Mutating a minibinder against a Williamsia SnoaL-like domain-containing protein

Target sequence: MHAFRSAVESNKVDDIASLLDEKVTFNSPVAFKSFEGRETVAFVLQTAFETFEDFEYVRELDSPLDGYTGLVFRAKVDGLDIEGCDFIHETPDRLIDEFTVMLRPMKATQAFAEKMGAKLPKK

Starting binder sequence: SMTRKELESSFMRQFADIMAEANEQDGGSPEKTRRFLELAKNAKNMSADEYAAEFRRIFHMDQ

This is the structural model for those sequences.
Amino acid sequence: MHAFRSAVESNKVDDIASLLDEKVTFNSPVAFKSFEGRETVAFVLQTAFETFEDFEYVRELDSPLDGYTGLVFRAKVDGLDIEGCDFIHETPDRLIDEFTVMLRPMKATQAFAEKMGAKLPKK
Amino acid sequence: SMTRKELESSFMRQFADIMAEANEQDGGSPEKTRRFLELAKNAKNMSADEYAAEFRRIFHMDQ
Repeated sequence: MHAFRSAVESNKVDDIASLLDEKVTFNSPVAFKSFEGRETVAFVLQTAFETFEDFEYVRELDSPLDGYTGLVFRAKVDGLDIEGCDFIHETPDRLIDEFTVMLRPMKATQAFAEKMGAKLPKK
Repeated sequence: SMTRKELESSFMRQFADIMAEANEQDGGSPEKTRRFLELAKNAKNMSADEYAAEFRRIFHMDQ
């Protein structure tokens, strides 16, 4: 099981910054422009987990020669069912340097984008 | 290391920039793109509540 998935399932999302490379990028499902940097990407991810309801990883796919892991999940946003995949790349030192999220379907993805953009993160 | 306030400002600015790009790529109105870019520029000087209200107004333009 990938360390990121383990942290999420153990309710240790506050500690995920230690899993990120200093130069990590986060690629959202809505545009090609990225969030950049360990602290900012950790903040984005924590905000995302606060936005998803009933979040559950349902499948893990490995490509070890490429350094990629795919984590498939199900959740809800404003009561709408949403499904997605986290594509995660690791450096040789096992730090995450690329995190790409893809979501379906369209209406739930739009609801997620709205809530993420308007969300007041917890202290 | 960033303070919490610096993280919030960075997030708000970058998210508004991302939404401007998404709107442009999706064939949305140029006015909506301009307003997201303006929101990104002003985010540092806005409260979280002011930002959220303006973000929602822009998000729902053309709908």

Nothing here was measured experimentally; all structures and binding effects were computational predictions.

1. The first trial made p.Ala52Asp in the binder's third helix, where alanine rested against target Ala118. Modelled in complex with the target, the variant was seemingly a weaker binder than the starting design, which remained the reference. Asp52 still touched Ala118, but binder Arg4 lost its hydrogen bond to the target's Pro121 backbone. A carboxylate was probably costly to desolvate against a methyl group.

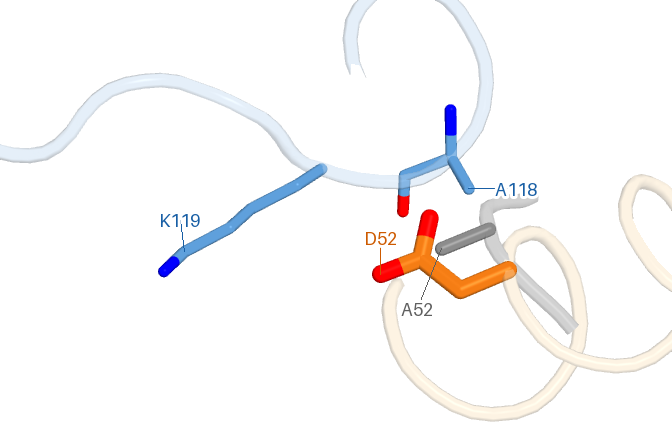
Close-up of p.Ala52Asp, with the old side chain in gray, the new one in orange, and target Ala118 and Lys119 in blue. In every panel, a dashed line is a polar contact in that particular model; a bond that most other predictions lack is treated as absent in the text.

2. Next, p.Phe11Tyr was paired with p.Ala52Ser. Phe11, in the first helix, sat among target Phe35, Phe43, Val44 and Met116, while Ala52 met Ala118. Given both mutations, the binder was predicted to bind better, and this became the reference. Tyr11 stayed in the hydrophobic patch, reached Leu120 and hydrogen-bonded to the Met116 backbone; Ser52 bonded to the Ala118 backbone. Elsewhere, binder Ser10, Gln14 and Arg56 gained polar contacts. Either new hydroxyl could have helped, and their contributions could not be separated.

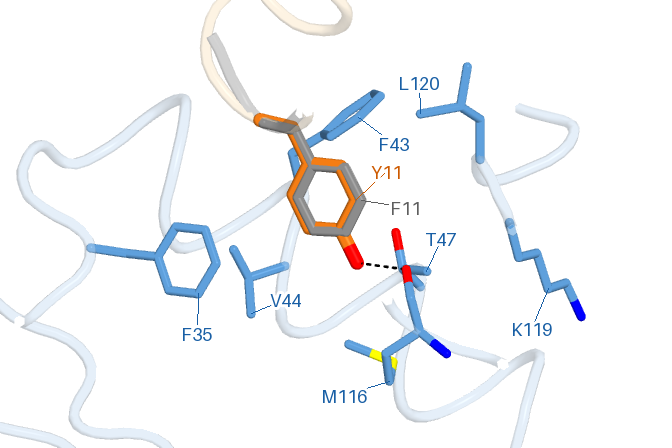
The p.Phe11Tyr site, with target Phe35, Phe43, Val44, Met116 and Leu120.

3. The mutations p.Glu8Thr and p.Phe55Leu came together. Glu8 had touched target Leu120, and Phe55, in the third helix, had covered Glu114, Gly117 and Ala118. Adding the pair was expected to weaken binding, and neither was kept. Thr8 met Pro121 instead, Leu55 retained only Gly117, and binder Arg4 and Ser52 lost hydrogen bonds to the target backbone. Leucine perhaps covered this helical face less well than a ring, though Thr8 may have shared the blame.

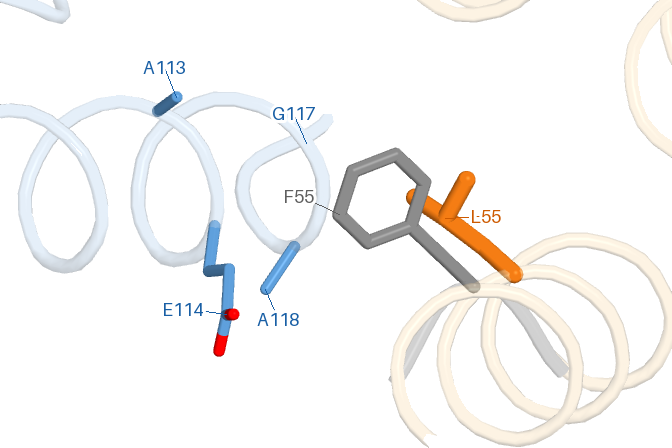
The p.Phe55Leu site, with target Ala113, Glu114, Gly117 and Ala118.

4. In p.Arg56Phe, the residue replaced had formed a salt bridge with target Glu114 and leaned on Ala118. The modelled variant appeared to be a weaker binder and was dropped. Phe56 only grazed Glu114, and binder Phe55 and His60 lost packing nearby. A rigid, neutral ring presumably could not match arginine's reach or its charge.

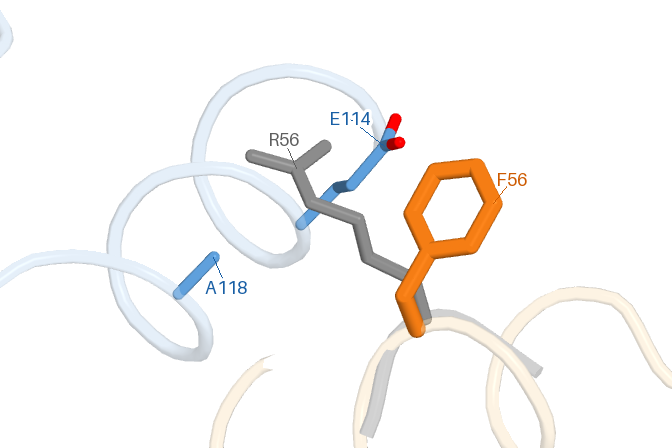
Close-up of p.Arg56Phe beside target Glu114 and Ala118.

5. This trial combined p.Ser1His with p.Gln14Leu. The terminal serine scarcely met target Glu39, whereas Gln14 lay against Phe35 and hydrogen-bonded to the Glu36 backbone. With these mutations the binder was predicted to bind far worse, so the reference stood. No reliable binding pose emerged. Leucine's inability to make the glutamine's hydrogen bond was a plausible cause, but neither mutation was tried alone.

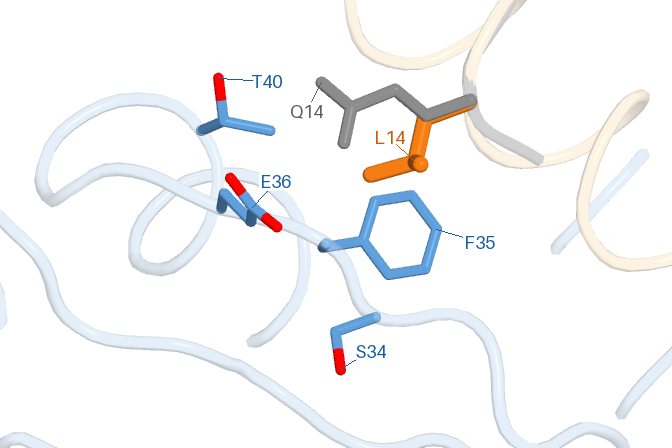
The p.Gln14Leu variant overlaid on the earlier design's pose, with target Ser34, Phe35, Glu36 and Thr40.

6. The mutation p.Leu7Phe altered a first-helix residue lying against target Glu39 and Phe43. Introducing it was predicted to make binding much weaker, and it was discarded. Phe7 kept both neighbours and added Thr40, but binder Met2 came away from Glu39 and Arg4 from Phe43. The larger ring may have crowded this end of the helix, displacing more useful contacts than it made.

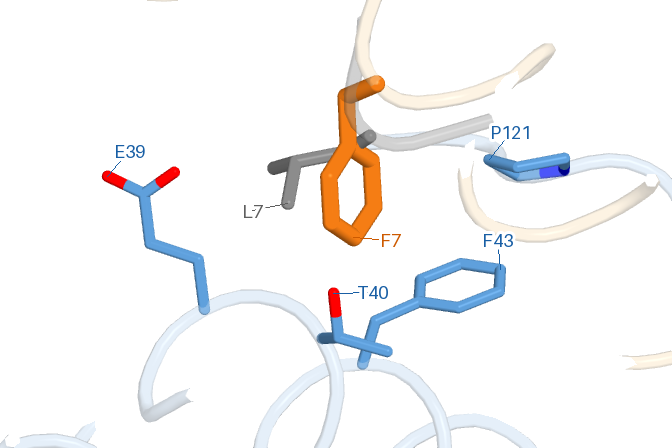
The p.Leu7Phe site, with target Glu39, Thr40, Phe43 and Pro121.

7. Then came p.Arg4Val. The arginine had stretched across target Phe43 and hydrogen-bonded to the backbone of Pro121 and Lys123. In the modelled complex this variant seemed a weaker binder, and Arg4 was retained. Val4 made no consistent contact, and binder Glu8 lost Leu120. Valine evidently lacked the length and the donor groups to hold the target's C-terminal tail.

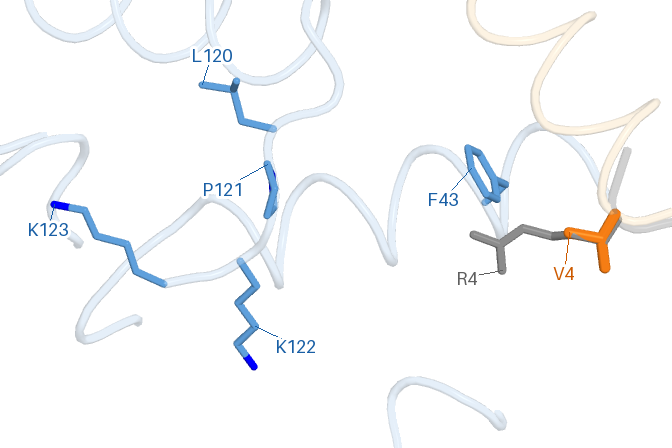
Close-up of p.Arg4Val, with target Phe43 and Leu120 through Lys123.

8. With p.Phe55Tyr, the change fell on the ring covering target Glu114, Gly117 and Ala118. Carrying this mutation, the binder was expected to bind better, and it became the reference. Tyr55 preserved that packing and hydrogen-bonded to the Ala113 backbone, although binder His60 lost packing against Glu114. Unlike leucine, tyrosine kept the broad aromatic face, and the gain probably came from its hydroxyl finding a partner.

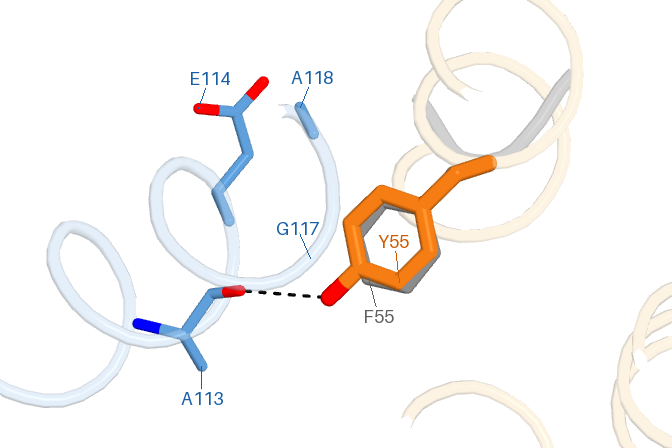
Close-up of p.Phe55Tyr against target Ala113, Glu114, Gly117 and Ala118.

9. The mutation p.Phe15Leu concerned a first-helix residue spanning target Phe35, Met116 and Gly117. Adding it was expected to weaken binding greatly, and it was not kept. The variant could not be placed on the target with confidence. Phenylalanine had bridged a target loop and helix, and leucine, though also hydrophobic, was perhaps too small to fill that space.

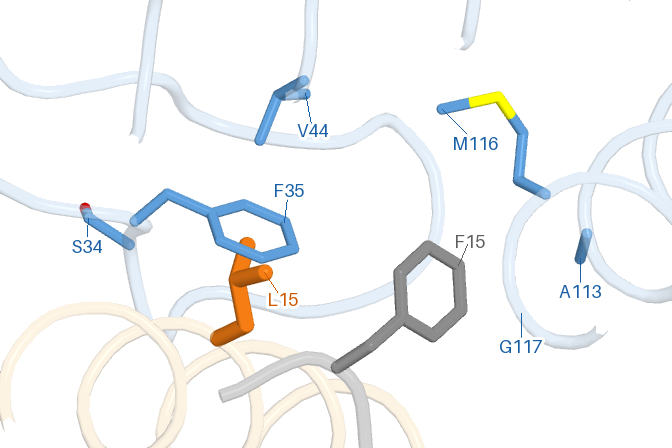
The p.Phe15Leu variant overlaid on the earlier design's pose, with target Phe35, Val44, Met116 and Gly117.

10. In p.Phe59Asn, the original third-helix residue lay along target Gln110, Ala113 and Glu114. The variant was, as modelled, seemingly a far weaker binder, leaving the reference unchanged. Asn59 merely brushed Glu114, and binder Arg56 lost its salt bridge. New contacts with target Leu120 did not compensate. The ring had probably both buried surface and steadied the neighbouring charge pair.

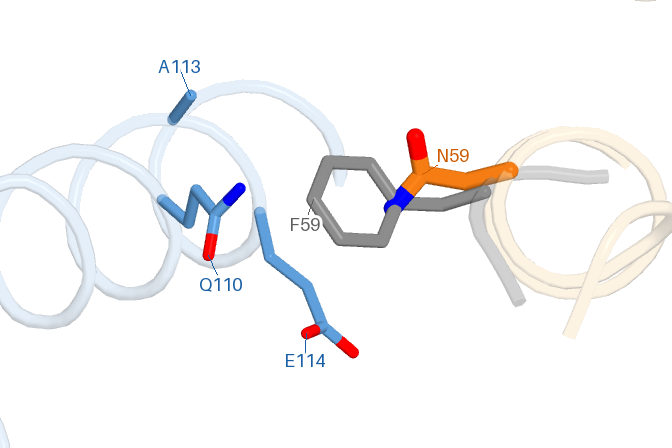
The p.Phe59Asn site, with target Gln110, Ala113 and Glu114.

11. Next was p.Tyr51Trp, at a third-helix position that hardly reached target Gly117. Given tryptophan, the binder was predicted to bind better, and this variant became the reference. Trp51 packed against Gly117 and Leu120. Binder Met12 also met Leu120, Arg4 gained a hydrogen bond to the Lys122 backbone, and Ser52 switched its bond from Ala118 to Gly117. The indole seemed to fill unused room beside the glycine, outweighing the contact Tyr55 lost with Ala118.

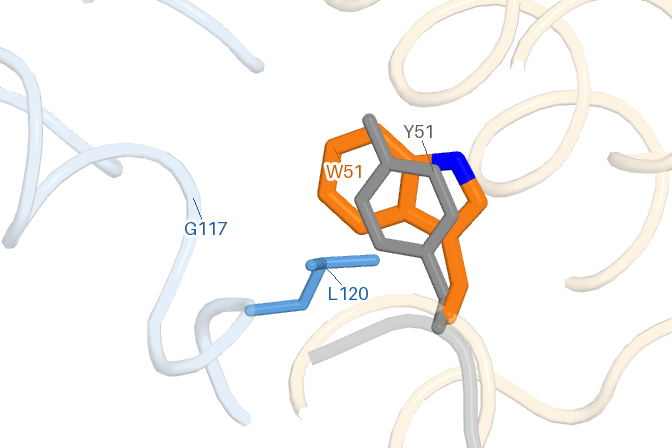
Close-up of p.Tyr51Trp beside target Gly117 and Leu120.

12. This trial paired p.Leu7His with p.Ser52Tyr. Leu7 rested on target Glu39 and Phe43; Ser52 touched Ala118 and bonded to the Gly117 backbone. Adding both was predicted to make binding far weaker, and neither was carried forward. The model gave no trustworthy pose. Histidine put a polar ring where phenylalanine had already fared badly, and tyrosine may have overfilled a snug site; either could have been responsible.

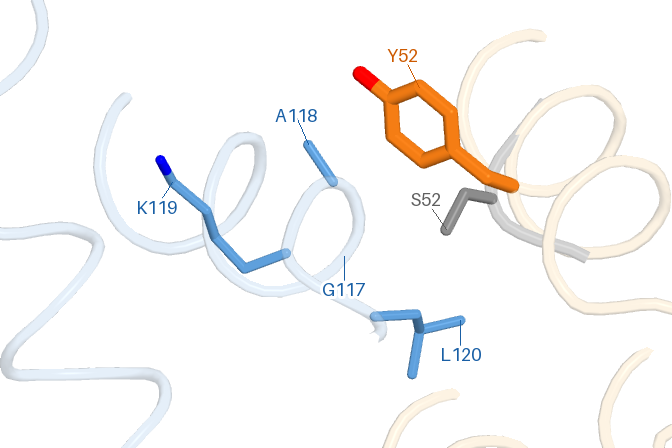
The p.Ser52Tyr site, with target Gly117 through Leu120.

13. The mutation p.Tyr11Glu replaced the ring that sat among target Phe35, Phe43, Val44 and Leu120 and bonded to the Met116 backbone. Modelled with the target, the variant looked a much weaker binder and was rejected. It found no convincing binding position. Phenylalanine and tyrosine had both been accommodated here, suggesting that this hydrophobic hollow needed a ring and could not bury a charge.

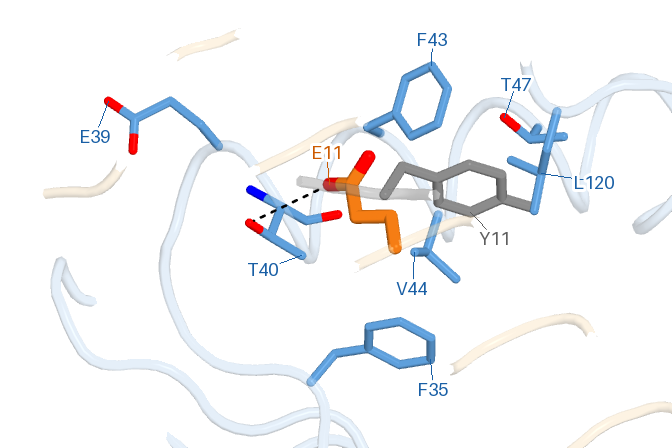
Close-up of p.Tyr11Glu, with target Phe35, Phe43, Val44 and Leu120.

14. In the binder's N-terminal loop, p.Met2Arg changed a residue that packed against target Glu39 and hydrogen-bonded to it through its backbone. With arginine there, the binder was expected to bind far worse, so the reference stood. Arg2 formed no salt bridge, bonding to Thr40 and giving up Glu39, while binder Ser10 lost its own bond to Thr40. Methionine's packing was apparently worth more than a positive charge near the glutamate.

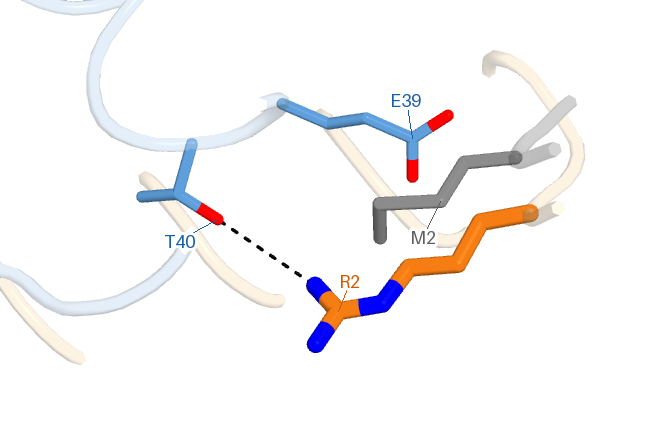
The p.Met2Arg site, with target Glu39 and Thr40.

15. With p.Ala22Leu, the change fell late in the first helix, where alanine touched target Val30. Adding it was expected to make binding much weaker, and Ala22 stayed. Leu22 still met Val30, with no other contact changed, so the contacts did not explain the result. Crowding was one possibility.

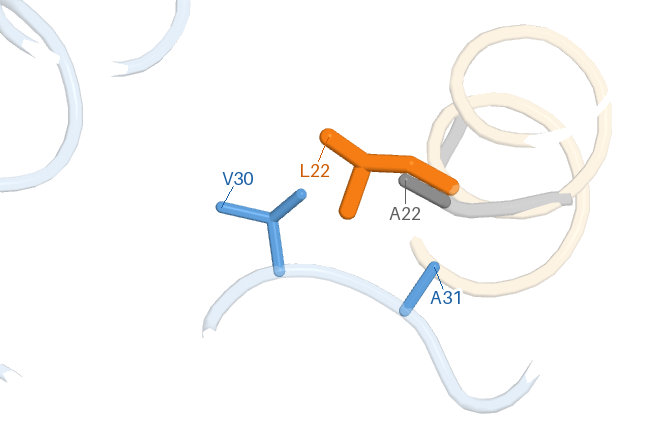
Close-up of p.Ala22Leu beside target Val30 and Ala31.

16. Here p.Met2Arg was combined with p.Gln25Met. Met2 held target Glu39 as before, and Gln25 only skimmed Ala31 and Phe32. The modelled variant was seemingly a far weaker binder and was not kept. Arg2 bonded to Thr40 and this time preserved the backbone bond to Glu39, though not the packing. Met25 settled against Phe32, but binder Asp17 lost Lys33 and Trp51 lost Leu120. Since Arg2 alone had fared badly, it was the likelier cause, and methionine offered no evident rescue.

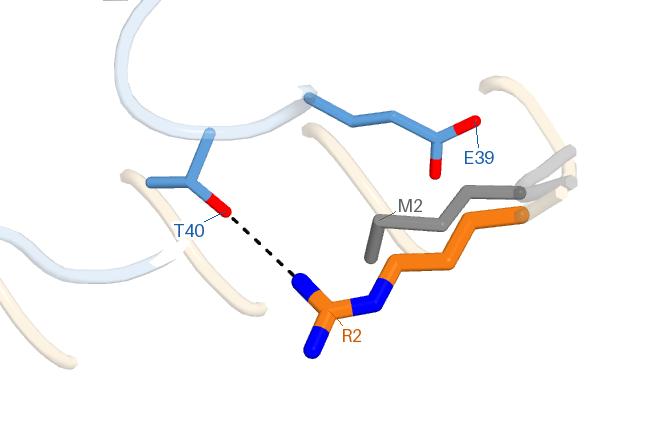
Close-up of p.Met2Arg in the double mutant, with target Glu39 and Thr40.

The best design was the reference from trial 11, carrying p.Phe11Tyr, p.Tyr51Trp, p.Ala52Ser and p.Phe55Tyr. Its interface was confidently modelled, and it was predicted to bind far better than the starting design.

Final binder sequence: SMTRKELESSYMRQFADIMAEANEQDGGSPEKTRRFLELAKNAKNMSADEWSAEYRRIFHMDQ

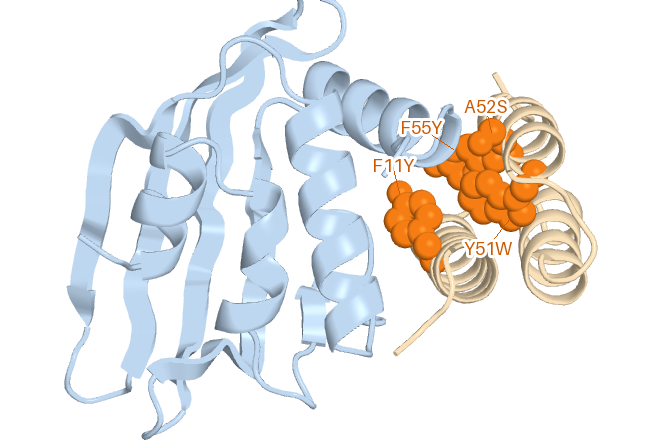
The final complex, with the target in pale blue, the binder in pale orange, and side chains that differ from the start as orange spheres.

For this target, the predictions favored aromatic packing backed by hydrogen bonds to exposed backbone. Binder Tyr11 and Phe15 occupied the hydrophobic centre around target Phe35, Phe43 and Met116, while Trp51, Tyr55 and Phe59 covered the target from Gln110 to Leu120. Hydroxyls at binder positions 11, 52 and 55 all found backbone partners, though only the last was tested alone.

Around that core, the models preferred arginine at binder position 4 for the target's tail and at 56 for Glu114. They also favored keeping Met2 and Leu7 against the Glu39 helix, small residues at 22 and 52 and, less certainly, Gln14 beside the Glu36 backbone. The changes to avoid were shrinking the interface rings, putting acids against hydrophobic surface, adding bulk where the fit was already close, and placing arginine at position 2.